# Fitting a helical minibinder to a viral capsid protein

The surface in question belongs to the capsid protein of Entamoeba-associated CRESS DNA virus 1. It is a largely hydrophobic patch of strands and loops, bordered by short helical segments and, along one edge, by arginines. A 65-residue minibinder covers it with its second and third helices. Every structure shown here, and every gain, loss or lack of effect, is a computational estimate rather than a measurement.

Target sequence: MVRYYRRRTYRKAYPRKKWASNIGNSSITMSIPANSVYAAGAAFALNPAQSPSSVSNSYLVKNVKLSIEPIVASLDSPRGLNQLIAAIMYVPQGYTVSPAILNEHPEWIMAVKYLGDAMSVDVTNVQDRIKPFTVSSRLSRRLQTGDSVQLVLFAQNSTSGEIPLAFRFLAQWWTRSD

Starting binder: HSELDEFLERVRNRSPMIRMLVNWLEYHMEEYREMEEDGEDDEERREIKKIARTLLRILRKIAQQ

Folding the sequences together gives this model.
Amino acid sequence: MVRYYRRRTYRKAYPRKKWASNIGNSSITMSIPANSVYAAGAAFALNPAQSPSSVSNSYLVKNVKLSIEPIVASLDSPRGLNQLIAAIMYVPQGYTVSPAILNEHPEWIMAVKYLGDAMSVDVTNVQDRIKPFTVSSRLSRRLQTGDSVQLVLFAQNSTSGEIPLAFRFLAQWWTRSD
Amino acid sequence: HSELDEFLERVRNRSPMIRMLVNWLEYHMEEYREMEEDGEDDEERREIKKIARTLLRILRKIAQQ
């Protein structure tokens, strides 16, 4: 089995390099097609592709915490959104988030949170809305050029209508040069 | 032989999302087993175990629907 994330050797000594804390705001917007499983991602940590060196250029990311809340209050009826899952995912360069890619790469998961079927099937008067929530991971990931860490939402829509969703989130994470 | 394996086989084909969640769970259970044998840092093992436990809980909730 190939390991899919950088595993840090346990270190008892003080690190020779310093970890820096980071904070960022972002959002994720998606429209979930009728009768589908759908996924969308929003990157918050990225290793830019414009490295000035041809030598491997990477940095470590750890201790990700996302504080997430819904933006869209105009959902008339999110009927039949049976499952909604939030994940923190490592996404290497060249990959687009989709249900197929994510199914093929479970090793990219850093954390998951089940939001349930919090969208009631009888929601004409109830915006049984997802409350603000957090997702966090203490895992460490090495980002090569173009790699990212993303918030990924998975949803199953069992209705005949398209369902729009939007969230804003605050991301906090630590980085260290490699 | 395990009751968990039998549960997973019973639910795996209910929907594409359930199949994906079963695949995720099986991967992380195996990852945890391998890390336990290697004597890796407890924090990393706890995080992988947490992912697996969460996925199992999700699957059990969905199977009850």
């Amino acid at each position: 089995m190939v390991r899919y994330y950088r595993r840090r050797t346990y270190r008892k000594a003080y690190p020779r390099k310093k970890w820096a804390s980071n904070i960022g705001n972002s959002s994720i917007t998606m429209s979930i097609p009728a009768n589908s499983v759908y996924a969308a991602g929003a990157a918050f940590a990225l290793n830019p592709a414009q490295s000035p060196s041809s030598v491997s250029n990477s940095y470590l990311v750890k201790n990700v915490k996302l504080s997430i809340e819904p933006i869209v209050a105009s959902l008339d009826s999110p009927r039949g959104l049976n499952q909604l899952i939030a994940a923190i995912m490592y996404v290497p360069q060249g990959y687009t988030v989709s249900p197929a890619i994510l199914n093929e790469h479970p090793e990219w998961i850093m954390a998951v949170k089940y939001l349930g079927d919090a969208m009631s099937v009888d929601v004409t008067n109830v915006q049984d809305r997802i409350k603000p929530f957090t997702v966090s991971s203490r895992l460490s990931r090495r980002l090569q050029t173009g790699d990212s860490v993303q918030l990924v939402l998975f949803a199953q829509n069992s209705t005949s209508g398209e369902i729009p969703l939007a969230f804003r989130f605050l991301a906090q994470w630590w980085t260290r040069s490699d | 032989h395990s009751e968990l394996d039998e549960f997973l086989e019973r639910v795996r084909n209910r929907s594409p999302m359930i199949r994906m969640l079963v695949n995720w769970l099986e991967y992380h259970m195996e990852e945890y087993r391998e890390m336990e044998e290697d004597g890796e840092d407890d924090e990393e093992r706890r995080e992988i175990k947490k992912i697996a436990r969460t996925l199992l809980r999700i699957l059990r909730k969905i199977a009850q629907q």

On the binder's helix 2, Met17 and Leu21 rest on the target's Ile85, while Trp24, Tyr27 and His28 gather around the target's Pro106. Helix 3 runs from the target's Arg138 and Leu139, across Val112, to Tyr114 and Gln83. Each mutant is made from the best design so far, the incumbent, and compared with it. Changes always refer to the binder.

## The rim of the patch

The first mutant, D41E/E43D/E47Q, ranks far lower than the starting design. Binder position 41, in a loop, has no steady contact either way. On helix 3, Gln47 lies against the target's Arg138 and Leu139 as Glu47 does, but the shorter Asp43 hardly reaches Arg138. The binder's His28 also loses its hydrogen bond to the target's Pro106 backbone. Less reach and less negative charge beside an arginine may both matter, but the changes cannot be separated.

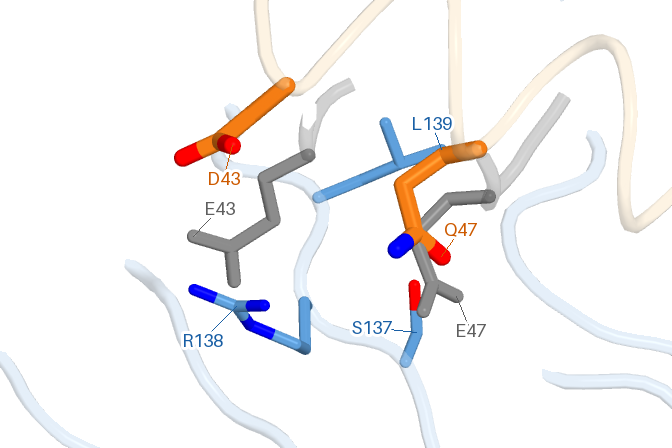
E47Q and E43D beside the target's Ser137, Arg138 and Leu139, with old side chains in gray, new ones in orange and target residues in blue. Here and below, any dashes link polar atoms that lie close in one sampled model; the text counts only contacts that most of the models share.

With Y27R, the binder is much less likely to bind, by the model. Tyr27 on helix 2 lies against the target's Tyr4, Pro106 and Glu107, whereas the mutant cannot be placed with confidence. An arginine might seem a good partner for Glu107, but the flat ring, well suited to resting on proline, is probably worth more.

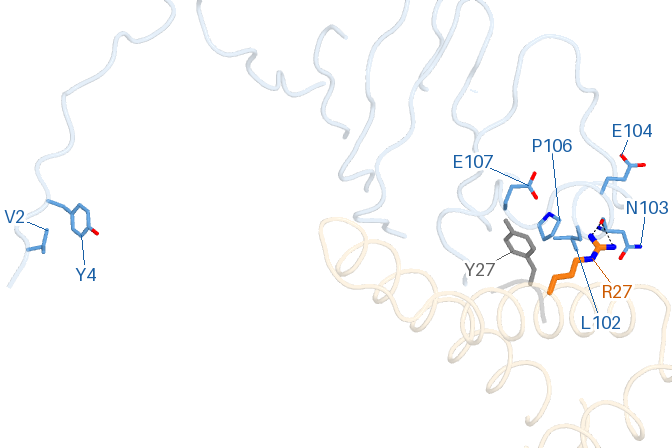
Y27R near the target's Tyr4, Pro106 and Glu107.

M35Q is predicted to be severely damaging. Neither side chain holds a steady contact from this helix 2 position, yet the binder shifts. Its Trp24 trades a backbone hydrogen bond to the target's Leu102 for one to Pro106 and leaves Phe154. Its His28 leaves the target's Ile109, and its Glu44 gains a salt bridge to the target's Arg141. The contacts do not explain why the shift occurs.

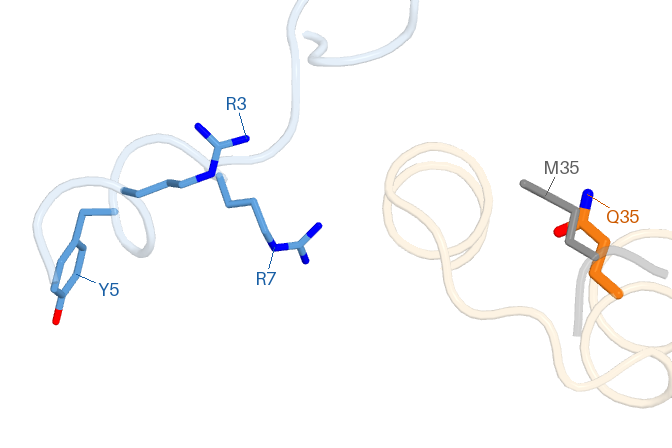
M35Q with the target's Arg3, Tyr5 and Arg7.

I62F makes the modelled interaction weaker. Near the end of helix 3, Ile62 touches the target's Gln83, and phenylalanine extends to Ile85 and Tyr114 as well. The contacts give no reason for the decline, a reminder that touching more of the target need not improve a design.

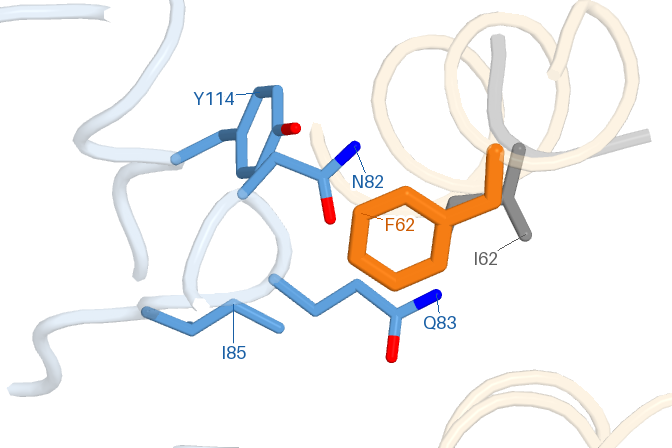
I62F among the target's Gln83, Ile85 and Tyr114.

## Around Ile109 and Leu139

W24F/E44D/Q65R ranks far lower, and the model finds no reliable placement for it. In the incumbent, Trp24 hydrogen-bonds to the backbone of the target's Leu102 and covers Pro106, Ile109 and Phe154. Glu44 on helix 3 only grazes the target's Arg6 and Leu139, and the terminal Gln65 brushes its Gln83, Tyr114 and Asp117. Phenylalanine cannot donate that hydrogen bond, but this mutant does not tell us which change is responsible.

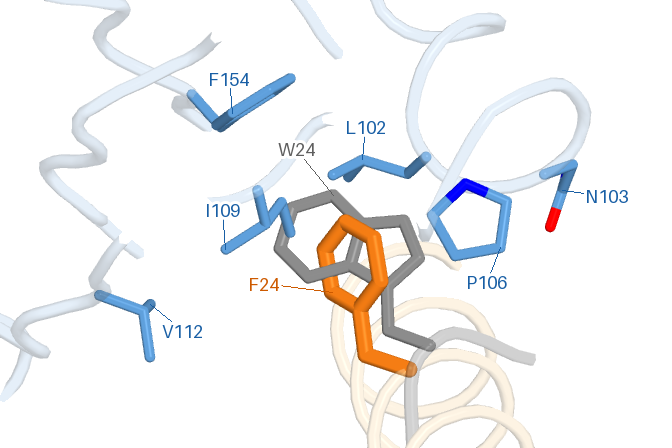
W24F with the target's Leu102, Pro106, Ile109 and Phe154.

For S15A/E47R/I51F, the modelled interaction gets much weaker, again without a trustworthy pose. Ser15, in a binder loop, only skims the target's Gln156. The other changes are on helix 3: one puts a positive charge where Glu47 meets the target's Arg138, and the other puts a bulky ring where Ile51 fits against its Ile109 and Met110. Repulsion and crowding are both plausible.

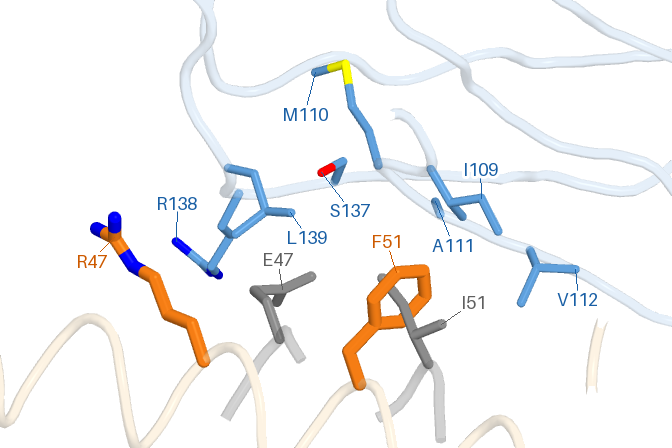
I51F and E47R with the target's Ile109, Met110, Arg138 and Leu139.

E44D on its own is predicted to be advantageous. Where Glu44 only grazes the target's Arg6 and Leu139, Asp44 settles against Leu139. The binder's Trp24 also exchanges contact with the target's Phe154 for Val112. The shorter acid may seat this end of helix 3 more snugly while keeping a negative charge near a basic surface. The earlier triple mutant concealed this benefit, and E44D now enters the incumbent.

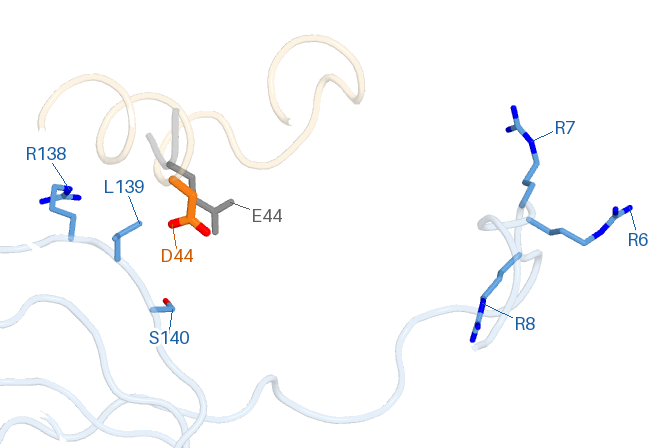
E44D near the target's Arg6, Arg138 and Leu139.

At the same position, D44H ranks far lower. Histidine loses the contact with the target's Leu139, and the binder moves. Its Glu43 now reaches Leu139, while Met17 and Trp24 pick up the target's Leu84 and Ala111, respectively. Several contacts disappear, including Trp24's hydrogen bond to the target's Leu102. Taken together, the variants suggest that position 44 suits a small, acidic side chain.

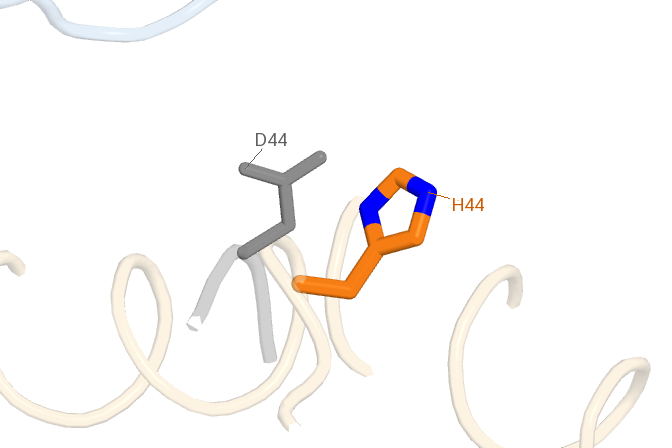
D44H with the old binder laid onto the mutant's pose, and no target residue close enough to draw.

## Near Gln83 and Asn103

I62R leaves the binder much less likely to bind, by the model. The incumbent's Ile62 rests on the target's Gln83 and Tyr114, but the arginine mutant has no dependable pose. Both phenylalanine and arginine are larger than isoleucine, so room may be limited here, and positive charge could add to the cost.

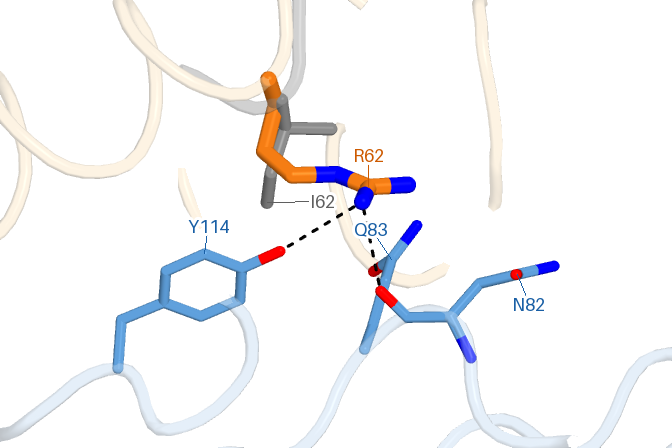
I62R beside the target's Asn82, Gln83 and Tyr114.

M20R/W24A/E43I makes the modelled interaction stronger. Met20 on helix 2 contacts the target's Leu102, Asn103 and Phe154, whereas Arg20 stretches along Pro99, Ala100 and Asn103. Ala24 gives up tryptophan's hydrogen bond and barely meets the target's Leu102, Pro106 and Ile109. Ile43 replaces a salt bridge to the target's Arg138 with packing against it.

Neighbouring binder residues adjust. Met17 leaves the target's Gln83, Ala155 and Gln156 for Leu102, Asn23 adds packing on Asn103, and Ile51 gains Ile109. Removing the large ring may let the helices settle differently, although no single change can take the credit. All three are carried forward alongside E44D.

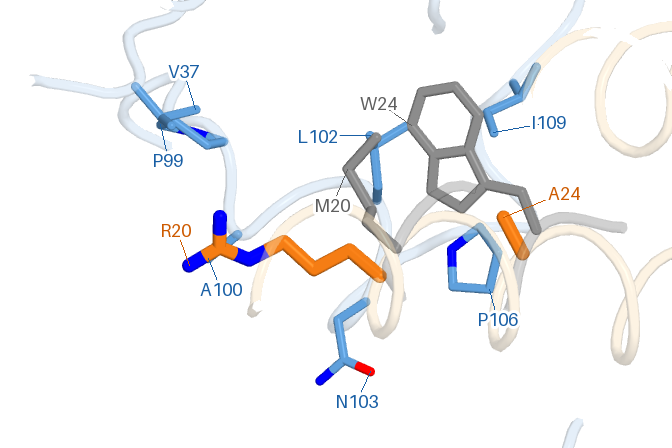
M20R and W24A with the target's Pro99, Ala100, Leu102, Asn103, Pro106 and Ile109.

I48V/K50R/I62E, all on helix 3, is predicted to be tolerated, with no clear gain. Val48 loses isoleucine's contact with the target's Arg7. Arg50 hydrogen-bonds to the backbone of the target's Ser136, which lysine only brushes. Glu62 keeps isoleucine's contact with the target's Gln83 and adds hydrogen bonds to its backbone and to Tyr114. The binder's Arg57 also gains a salt bridge to the target's Asp117. New polar bonds may only repay the cost of shedding water and losing packing, and the incumbent stays.

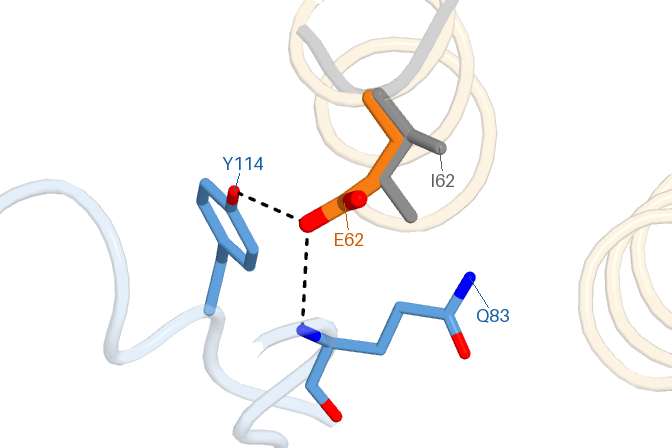
I62E beside the target's Gln83 and Tyr114.

R20K/E34K/E40A ranks about level with the incumbent and is not kept. Lys20 retains the target's Pro99 and Asn103, exchanging Ala100 for Leu102, while the binder's Met17 loses Leu102 and Phe154. Position 34 has no steady contact before or after, and Ala40 gives up only a glancing one with the target's Tyr10. Either long, basic side chain appears workable at position 20.

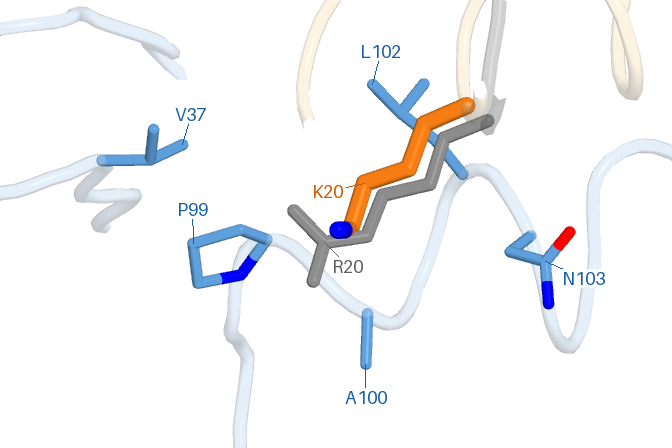
R20K with the target's Pro99, Ala100, Leu102 and Asn103.

## Helix 2 and the neighbouring surface

D38E leaves the modelled interaction essentially unchanged. Neither acid, at the end of helix 2, engages the target steadily, and the charge is conserved. The incumbent keeps Asp38.

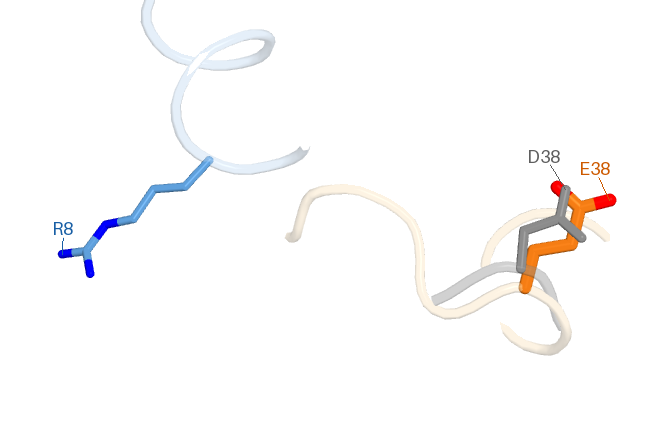
D38E with the target's Arg8.

L21P/E34D/K50R is predicted to be highly damaging, and its pose is uncertain. In the incumbent, Leu21 rests on the target's Ile85, Glu34 has no steady partner, and Lys50 grazes the target's Ser136. K50R has already appeared in a tolerated mutant. Proline is the likeliest culprit, since it removes leucine's side chain and interrupts the backbone hydrogen bonding of helix 2, but it is not tested alone.

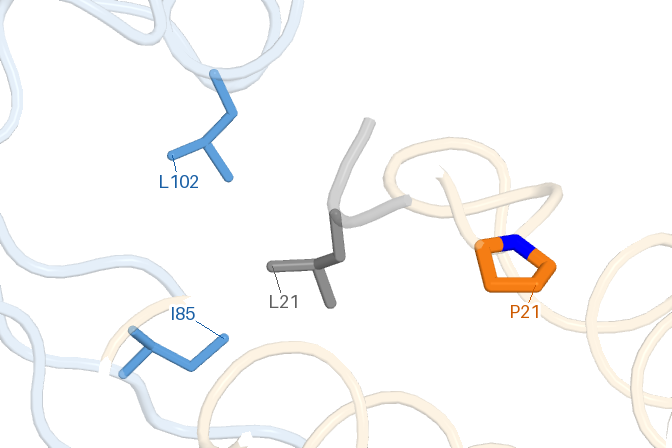
L21P near the target's Ile85 and Leu102, with the mutant laid onto the earlier design's pose.

N23E/A24Q/T54A ranks far lower. Asn23 hydrogen-bonds to both the backbone and the side chain of the target's Asn103, while Glu23, lacking a side-chain donor, scarcely reaches it. Ala54 loses most of threonine's contact with the target's Val112. Gln24 fills more space than alanine, touching the target's Leu102, Pro106 and Ile109 and hydrogen-bonding to the Leu102 backbone. Restoring that bond does not rescue this combination.

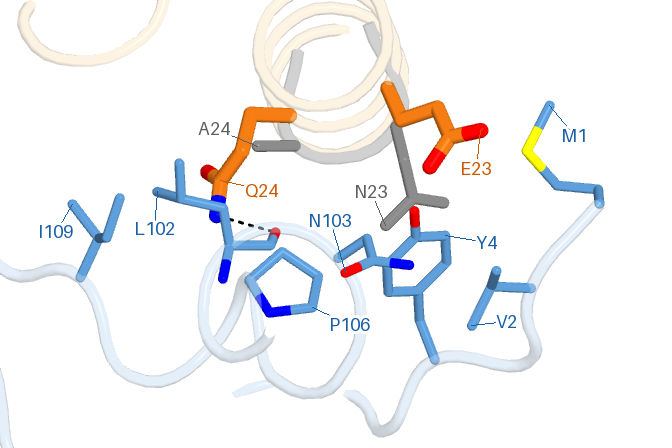
A24Q and N23E with the target's Leu102, Asn103, Pro106 and Ile109.

## Arg7 and the hydrophobic centre

With E31D/D41A/K50D, the modelled interaction gets much weaker. Glu31 on helix 2 lies along the target's Arg7 and forms a salt bridge with it, which the shorter aspartate fails to keep. Ala41, like Asp41, makes no steady contact, and Asp50 loses lysine's light touch on the target's Ser136. The binder's His28 also loses packing on the target's Pro106 and Ile109, and Glu47 loses a hydrogen bond to the Arg138 backbone. Position 31 may need reach as well as charge.

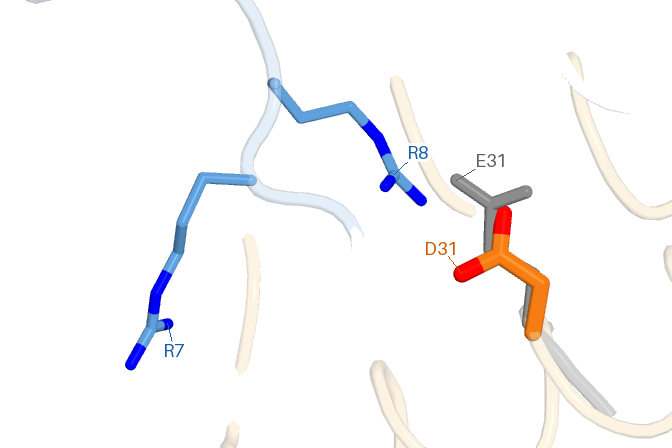
E31D with the target's Arg7 and Arg8.

The mutant E34Q/I43L/I58S is far less likely to bind, by the model. Position 34 remains without a steady partner, and Leu43 meets the target's Arg138 as isoleucine does. On helix 3, however, Ile58 spans the target's Ile85 and Tyr114, while Ser58 retains only Tyr114. The binder's Met17 and Asn23 also lose packing on the target's Leu102 and Asn103, respectively. A small polar residue on this hydrophobic surface is the most plausible cause, though unproven.

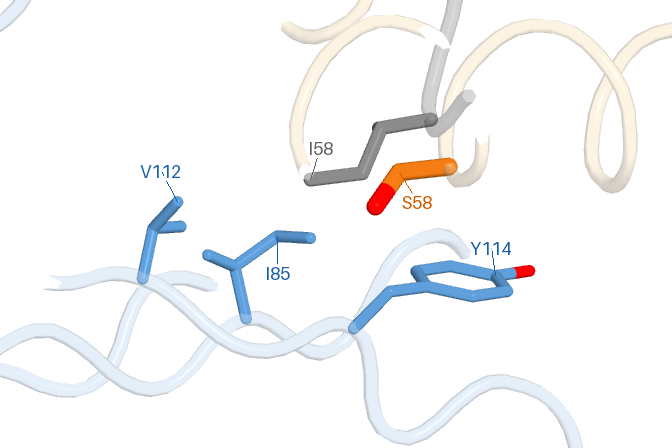
I58S with the target's Ile85, Val112 and Tyr114.

A24E/E31R/K61R is predicted to be strongly damaging. Glu24 presses against the target's Leu102, Pro106 and Ile109, placing a charge among nonpolar groups. Arg31 loses the salt bridge and sets a like charge near the target's Arg7. Arg61 stays on the target's Tyr114, as lysine does, while the binder's Met17 loses the target's Leu102 and Phe154. Either of the first two changes could account for the decline.

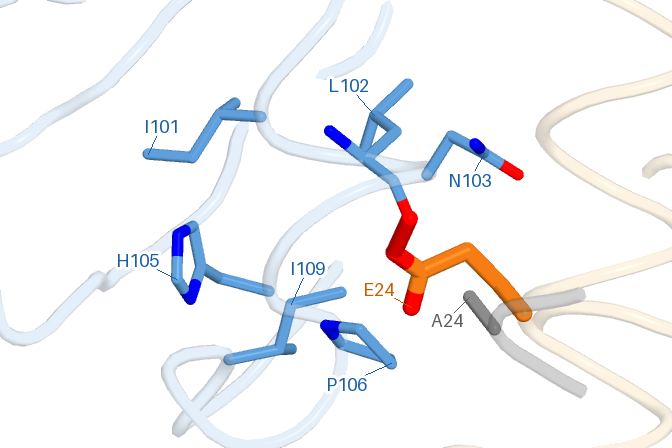
A24E among the target's Leu102, Pro106 and Ile109.

## What the predictions favor on this surface

The best design carries M20R/W24A/E43I/E44D. It ranks far higher than the start, and its interface is predicted with confidence.

Final binder: HSELDEFLERVRNRSPMIRRLVNALEYHMEEYREMEEDGEDDIDRREIKKIARTLLRILRKIAQQ

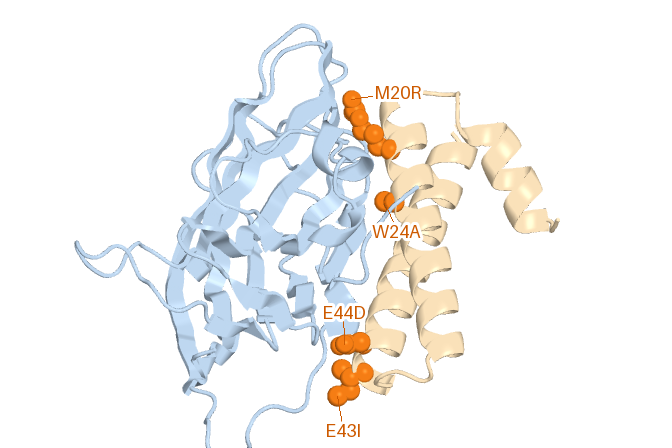
The whole final complex, with the target in pale blue, the binder in pale orange and side chains that differ from the start as orange spheres.

The predictions favor a hydrophobic centre carried by two intact helices. The binder's Met17 covers the target's Leu102 and Phe154, Leu21 and Ile58 meet Ile85, Ile51 meets Ile109 and Met110, and Thr54 and Leu55 cover Val112. Binder position 24 can be as small as alanine, at least alongside Arg20 and Ile43.

Around that centre, the clearest preferences come from single changes: a tyrosine ring at binder position 27 over the target's Pro106, aspartate at 44 against Leu139, isoleucine over bulkier residues at 62, and methionine over glutamine at 35, for reasons the contacts leave open. Combined changes give softer support for a long, basic residue at 20 along the target's Pro99, asparagine at 23 paired with Asn103, and glutamates at 31 and 47 facing Arg7 and Arg138. The binder's unchanged His28 holds a backbone hydrogen bond to the target's Pro106.

The models argue against proline within helix 2, charged or small polar residues in the hydrophobic centre, and positive charges facing the target's arginines. Extra contacts or hydrogen bonds alone are no guarantee of stronger predicted binding.